Q: The target is a bacterial HicA family toxin from a type II toxin-antitoxin system.

Target sequence: MKLLEQAGAVFDREGRGDHIIYKREVGGKLLKAPVLESKKELPPEYSLMVFKQLGITDDEINKLVSP

Starting antibody Fv, with heavy (H:) and light (L:) chains each numbered sequentially: VH: QVQLQESGPGLVKPSETLSLTCTVSGGSINSERIVWGWIRQPPGKGLEWIGSIYDLSVKLYNPSLKSRVTISVDTSKNQFSLKMNSMTAADTAVYYCARGSALIFLGFEDDDGEHDVYWGQGTLVTVSS VL: QSALTQPPSVSGAPGQRVAISCTGSSANSKDDSYIHWYQQLPRTAPKLLIYGDSKRPSGVPDRFSGSQSGTSASLVITGLQPEDEADYFCQSFDHYRVSVVFGTGTKVTVL

A: All structures and binding effects here are model predictions, and experiments might show something different.

Q: What do H:V58L and L:D31R do to the starting design?

A: The design ranks better and becomes the parent sequence. The start has no reliable docked structure, but now H:L58 in CDR-H2 rests on the target's helical L48, M49 and K52, while L:R31 in CDR-L1 only grazes R16 and G17. Leucine's longer reach toward a hydrophobic patch may help, though the mutations arrive together.

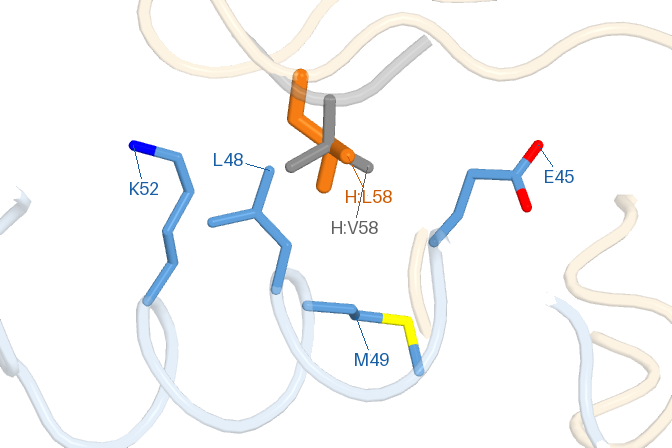
H:V58L beside E45, L48, M49 and K52, with the old side chain gray, the new one orange and target residues blue. Only one of the repeated predictions is pictured each time, with dashes for its possible hydrogen bonds; the text follows the consensus of the predictions, so the two can differ.

Q: What about L:H95P in CDR-L3?

A: Predicted binding is improved, and the proline is kept. Histidine lies against the target's H19 and L36, whereas proline meets L36 and Y46. L:Y96 switches its hydrogen bond from D18 to S38, and L:D32 gains a backbone hydrogen bond to H19. The rigid, nonpolar ring probably suits this surface and settles the loop.

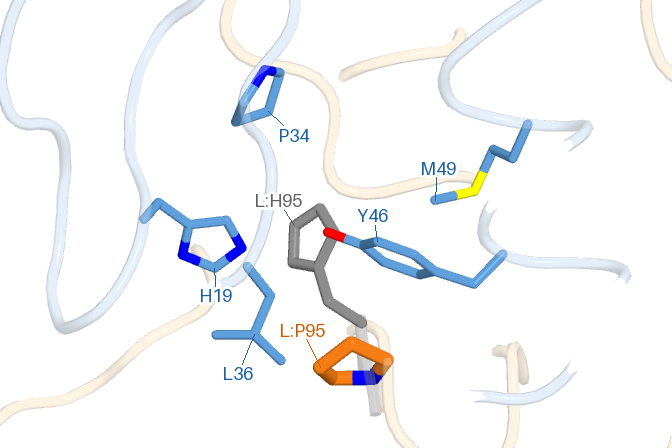
L:H95P with target H19, P34, L36, Y46 and M49.

Q: And the reversal L:R31D?

A: Predicted binding is essentially unchanged, so the parent sequence stays. Arginine's faint contact with R16 and G17 gives way to a backbone hydrogen bond with R16. This suggests that H:L58 accounts for most of the first design's gain.

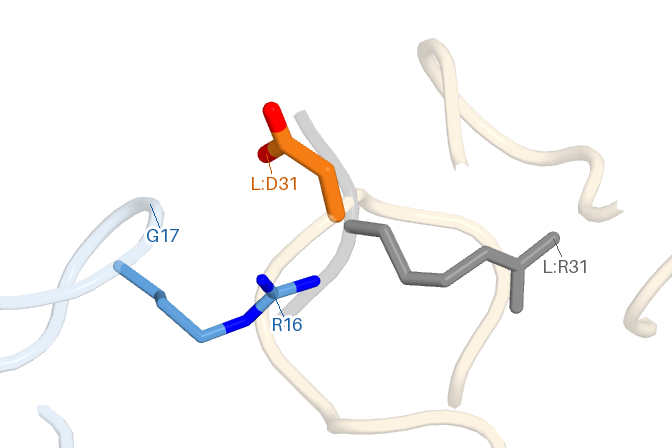
L:R31D with target R16 and G17.

Q: How do H:L60I, L:K30R and L:Y96H fare?

A: The design ranks worse and is dropped. H:I60 touches E45 just as leucine does, but L:R30 brings its positive charge near the target's R16. L:Y96 spans L36, S38, K40 and L42 and hydrogen bonds to S38, whereas histidine reaches only L36. Repulsion and lost packing could both contribute.

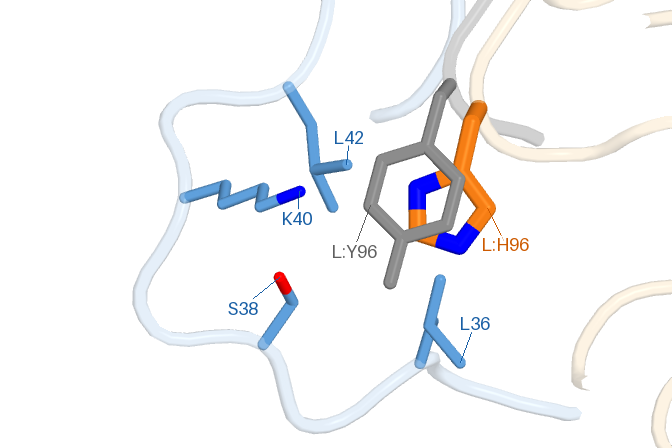
L:Y96H with target L36, S38, K40 and L42.

Q: What follows from H:N30S, H:L58I, L:R31D and L:P95H?

A: The calculation disfavors them, and no dependable binding pose remains. H:N30 has no stable contact to lose, and L:R31D is neutral alone. Likelier causes are undoing the proline and placing a beta-branched isoleucine against L48 and M49.

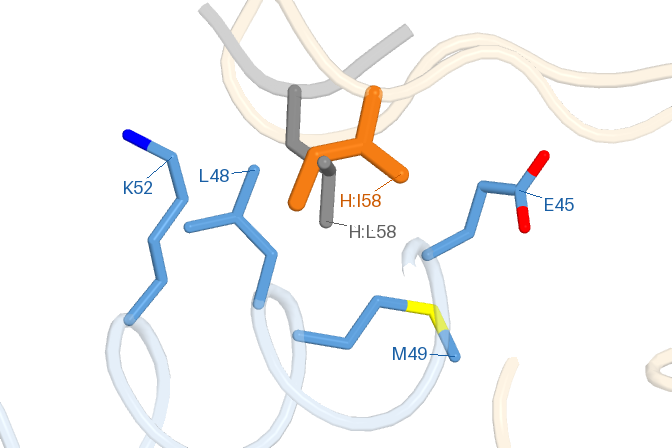
H:L58I with target E45, L48, M49 and K52.

Q: What about H:L58S, L:Y34W and L:Y96F?

A: Predicted affinity is lower. The small, polar H:S58 gives up L48 and M49 and only brushes K52. L:F96 retains tyrosine's packing but lacks the hydroxyl that bonds to S38, while L:W34 lies on R16 as before. The first two changes are the more plausible costs.

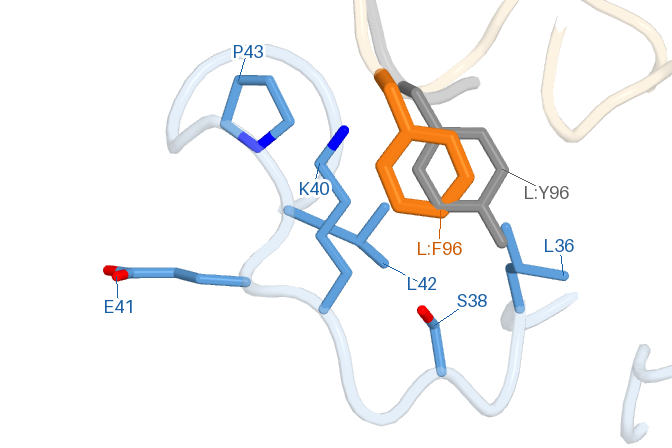
L:Y96F with target L36, S38, K40, E41, L42 and P43.

Q: And H:L58I with L:Y34T and L:V98R?

A: This design ranks far worse, and its placement on the target is uncertain. In the parent sequence, these positions cover L48 and M49, R16, and the patch of P43, E45 and Y46, respectively. Disturbing them all together may remove too much support.

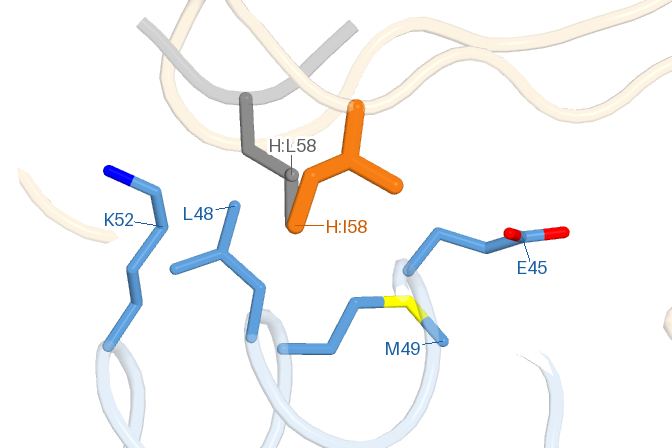
H:L58I shown against target E45, L48, M49 and K52.

Q: How do H:S57E, H:D111P, L:S33R and L:Y96Q compare?

A: Predicted binding is sharply reduced, with no trustworthy pose. The mutations replace H:S57, which hydrogen bonds to K52, and the broadly packed L:Y96. They also add a positive charge near R16 and a proline that could reshape CDR-H3. Their effects cannot be separated.

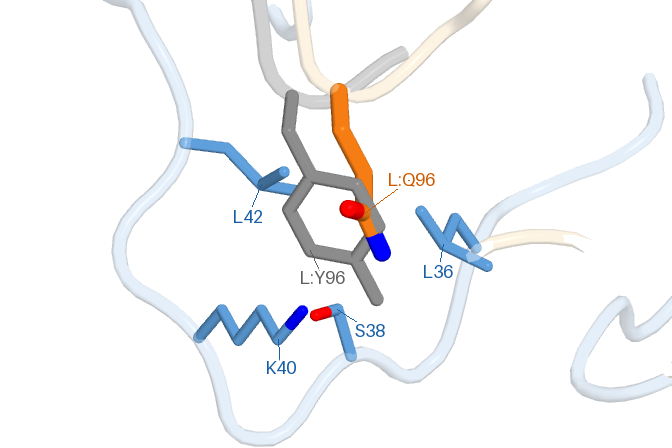
L:Y96Q with target L36, S38, K40 and L42.

Q: What happens with H:S57I, H:G107W, L:S33R and L:Y96L?

A: The design ranks worse. Where glycine hardly reaches P34, H:W107 spreads over H19, P34, V35, L36, Y46 and M49. However, H:I57 loses the hydrogen bond to K52, L:L96 holds only L36, and L:D32 leaves H19. L:R33 stays marginal beside R16. The added surface apparently fails to offset these losses.

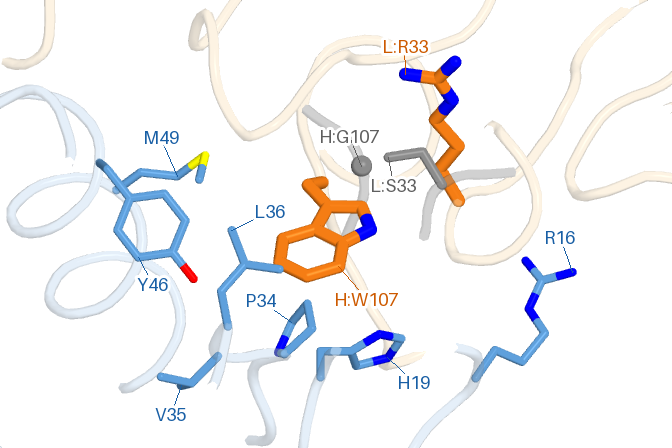
H:G107W and L:S33R with target R16, H19, P34, V35, L36, Y46 and M49.

Q: What about H:L60N alone?

A: It ranks about level with the parent sequence, which is retained. Leucine leans on E45, while asparagine only skims E45 and M49, so this packing seems to matter little.

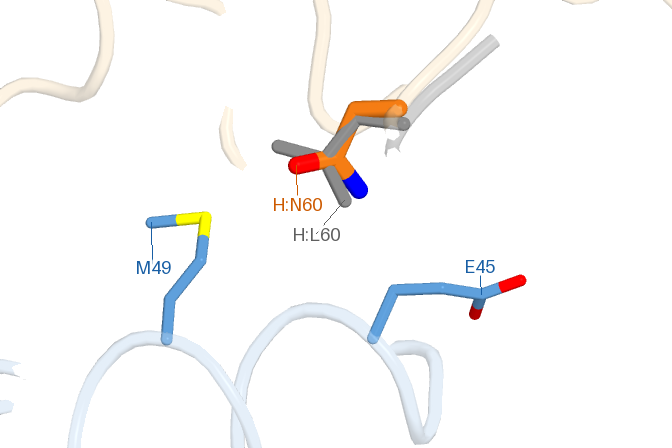
H:L60N with target E45 and M49.

Q: And H:E109D in CDR-H3?

A: Predicted affinity is about the same, and glutamate stays. Both acids form a salt bridge with the target's R13 and contact P34, and aspartate adds I21. Either length evidently delivers the charge.

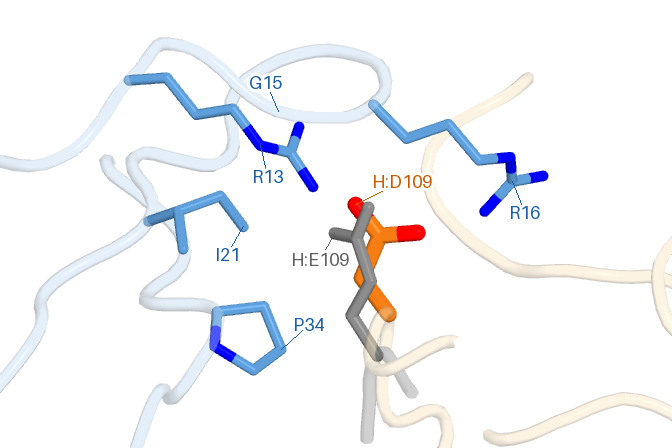
H:E109D with target R13, G15, R16, I21 and P34.

Q: What do H:L58Y, H:E109Y and L:P95M do?

A: They are strongly disfavored by the calculation, which finds no convincing pose. H:Y109 cannot form the R13 salt bridge, H:Y58 may be too bulky for L48 and M49, and L:M95 gives up proline's rigidity beside L36 and Y46. Any of these could be responsible.

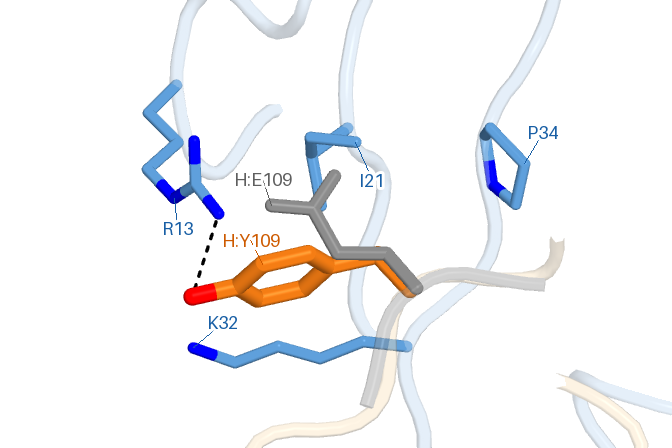
H:E109Y with target R13, I21, K32 and P34.

Q: How does L:F93I fare?

A: Predicted binding is reduced. The phenylalanine in CDR-L3 reaches the target's M49, whereas isoleucine makes no lasting contact. H:F108 also loses M49, and L:P95 loses Y46, so the aromatic ring seems to support its neighbors' packing too.

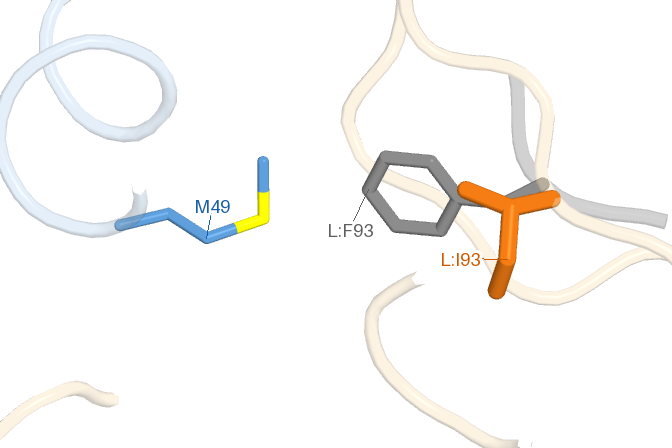
L:F93I with target M49.

Q: What about L:R31D, L:D32F and L:Y34H?

A: The design ranks better and is the new parent sequence. L:D31 takes over L:D32's hydrogen bond to the D18 backbone, along with its nearness to that like charge, and packs against D18 and L36. L:F32 and L:H34 touch R16 only lightly. Elsewhere, H:R33 gains a hydrogen bond to the K52 backbone, and L:N28 one to K40. Since L:R31D alone is neutral, the benefit may come from CDR-L1 rearranging as a whole.

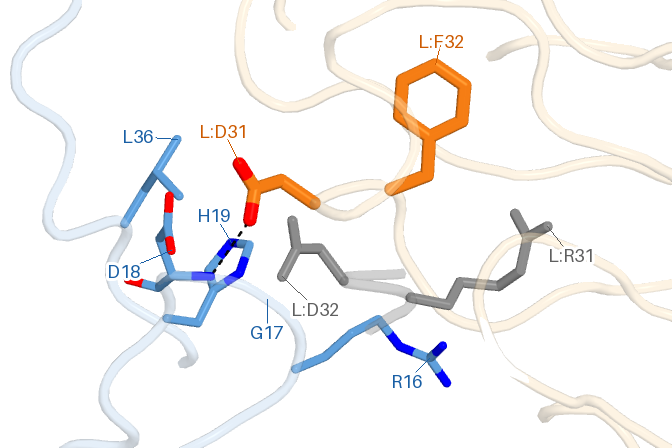
L:R31D and L:D32F with target R16, G17, D18, H19 and L36, the old binder laid onto the new pose.

Q: And H:Y54L, H:S57N, H:A102L and H:G107P?

A: The calculation favors this set, and it carries forward. H:L54 preserves the packing on K52 and H:N57 the hydrogen bond, while H:L102 newly grazes K52 and Q53. H:P107 goes beyond glycine's faint contact, settling on P34 and M49 with a backbone hydrogen bond to Q53. H:L106 gains Q53, though H:F108 loses it and M49. A stiffer CDR-H3 is a plausible but unproven reason.

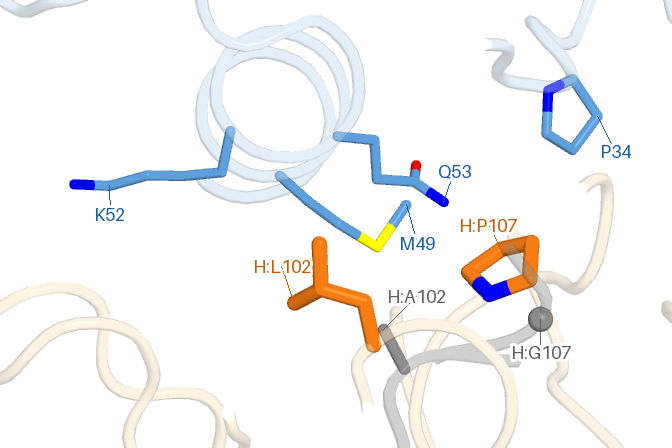
H:G107P and H:A102L with target P34, M49, K52 and Q53.

Q: What comes of H:L106A and L:Y96R?

A: Predicted affinity is much lower. H:L106 covers M49 and Q53, but alanine scarcely reaches M49, and H:P107 slips off P34. L:R96 gains a salt bridge with D18 and a hydrogen bond to S38, yet abandons K40 and L42. The new polar contacts seem unable to replace the lost packing.

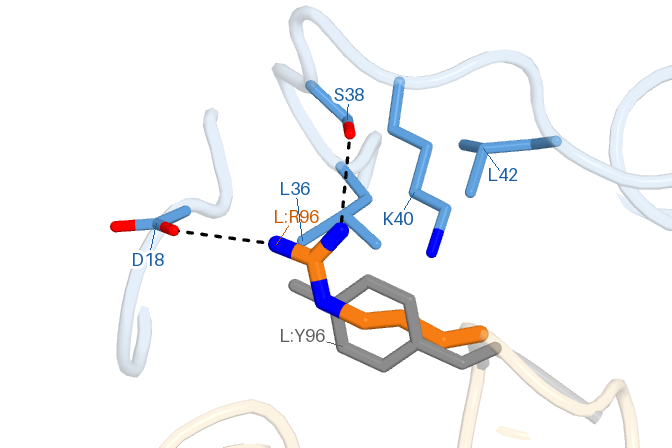
L:Y96R with target D18, L36, S38, K40 and L42.

Q: How do H:L103S, L:R97L and L:V98A fare?

A: Predicted binding is improved, and all are kept. Neither residue at H:103 makes a stable contact, L:L97 just reaches P43 where arginine holds nothing, and L:A98 keeps P43 while releasing E45 and Y46. Farther away, H:L58 gains E45, H:E109 gains A33 and H:D111 gains the target's L31. The local contacts do not explain the gain well.

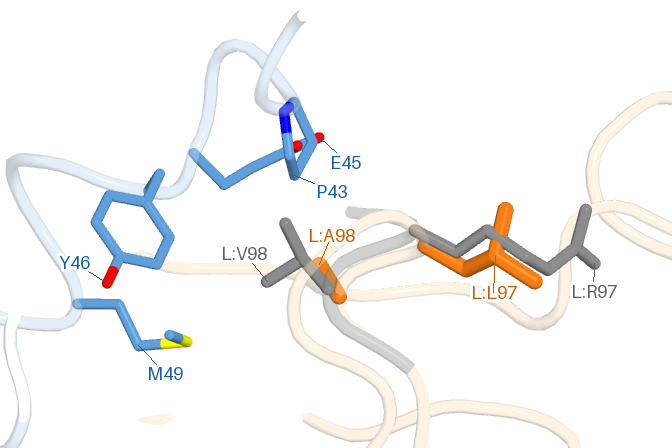
L:V98A and L:R97L with target P43, E45, Y46 and M49.

Q: Which design is best overall?

A: That one, which ranks far better than the start and has a confidently predicted interface: VH: QVQLQESGPGLVKPSETLSLTCTVSGGSINSERIVWGWIRQPPGKGLEWIGSILDLNLKLYNPSLKSRVTISVDTSKNQFSLKMNSMTAADTAVYYCARGSLSIFLPFEDDDGEHDVYWGQGTLVTVSS VL: QSALTQPPSVSGAPGQRVAISCTGSSANSKDFSHIHWYQQLPRTAPKLLIYGDSKRPSGVPDRFSGSQSGTSASLVITGLQPEDEADYFCQSFDPYLASVVFGTGTKVTVL

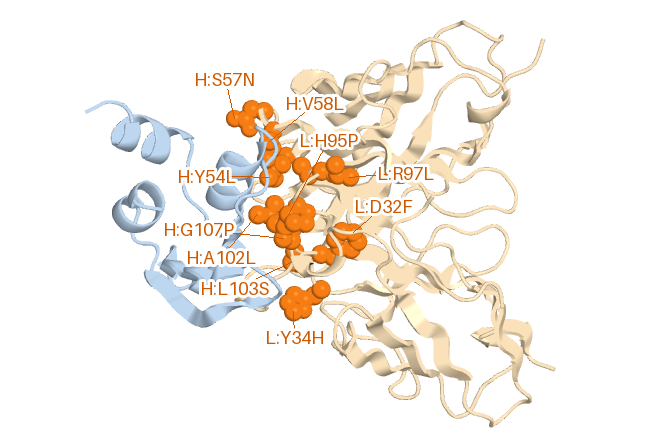
The whole final complex, with the target pale blue, the binder pale orange and side chains that differ from the start as orange spheres.

Q: What does this target want from a binder?

A: The predictions favor nonpolar cover around the target's M49, supplied by leucines at H:58 and H:106, proline at H:107 and an aromatic ring at L:93. Near L36 they favor proline at L:95 and tyrosine at L:96, whose ring extends to K40 and L42 while its hydroxyl bonds to S38. The support is clearest for L:P95 and L:F93, where single mutations isolate the effect.

Polar partners surround this core in the final model. An acid at H:109 pairs with R13, H:D55 and H:N57 engage K52, and H:K66 and L:K30 pair with E45 and D18. H:R33, H:D111, H:D112 and L:D31 hydrogen bond to the target's backbone.

The predictions argue against shrinking H:L106, replacing H:L58 with small, beta-branched or aromatic residues, substituting L:Y96, or adding arginine at L:30 or L:33 near R16, although each appears only alongside other mutations. H:60 is more forgiving, and extra contact area or a new salt bridge does not ensure higher predicted affinity when established packing is lost.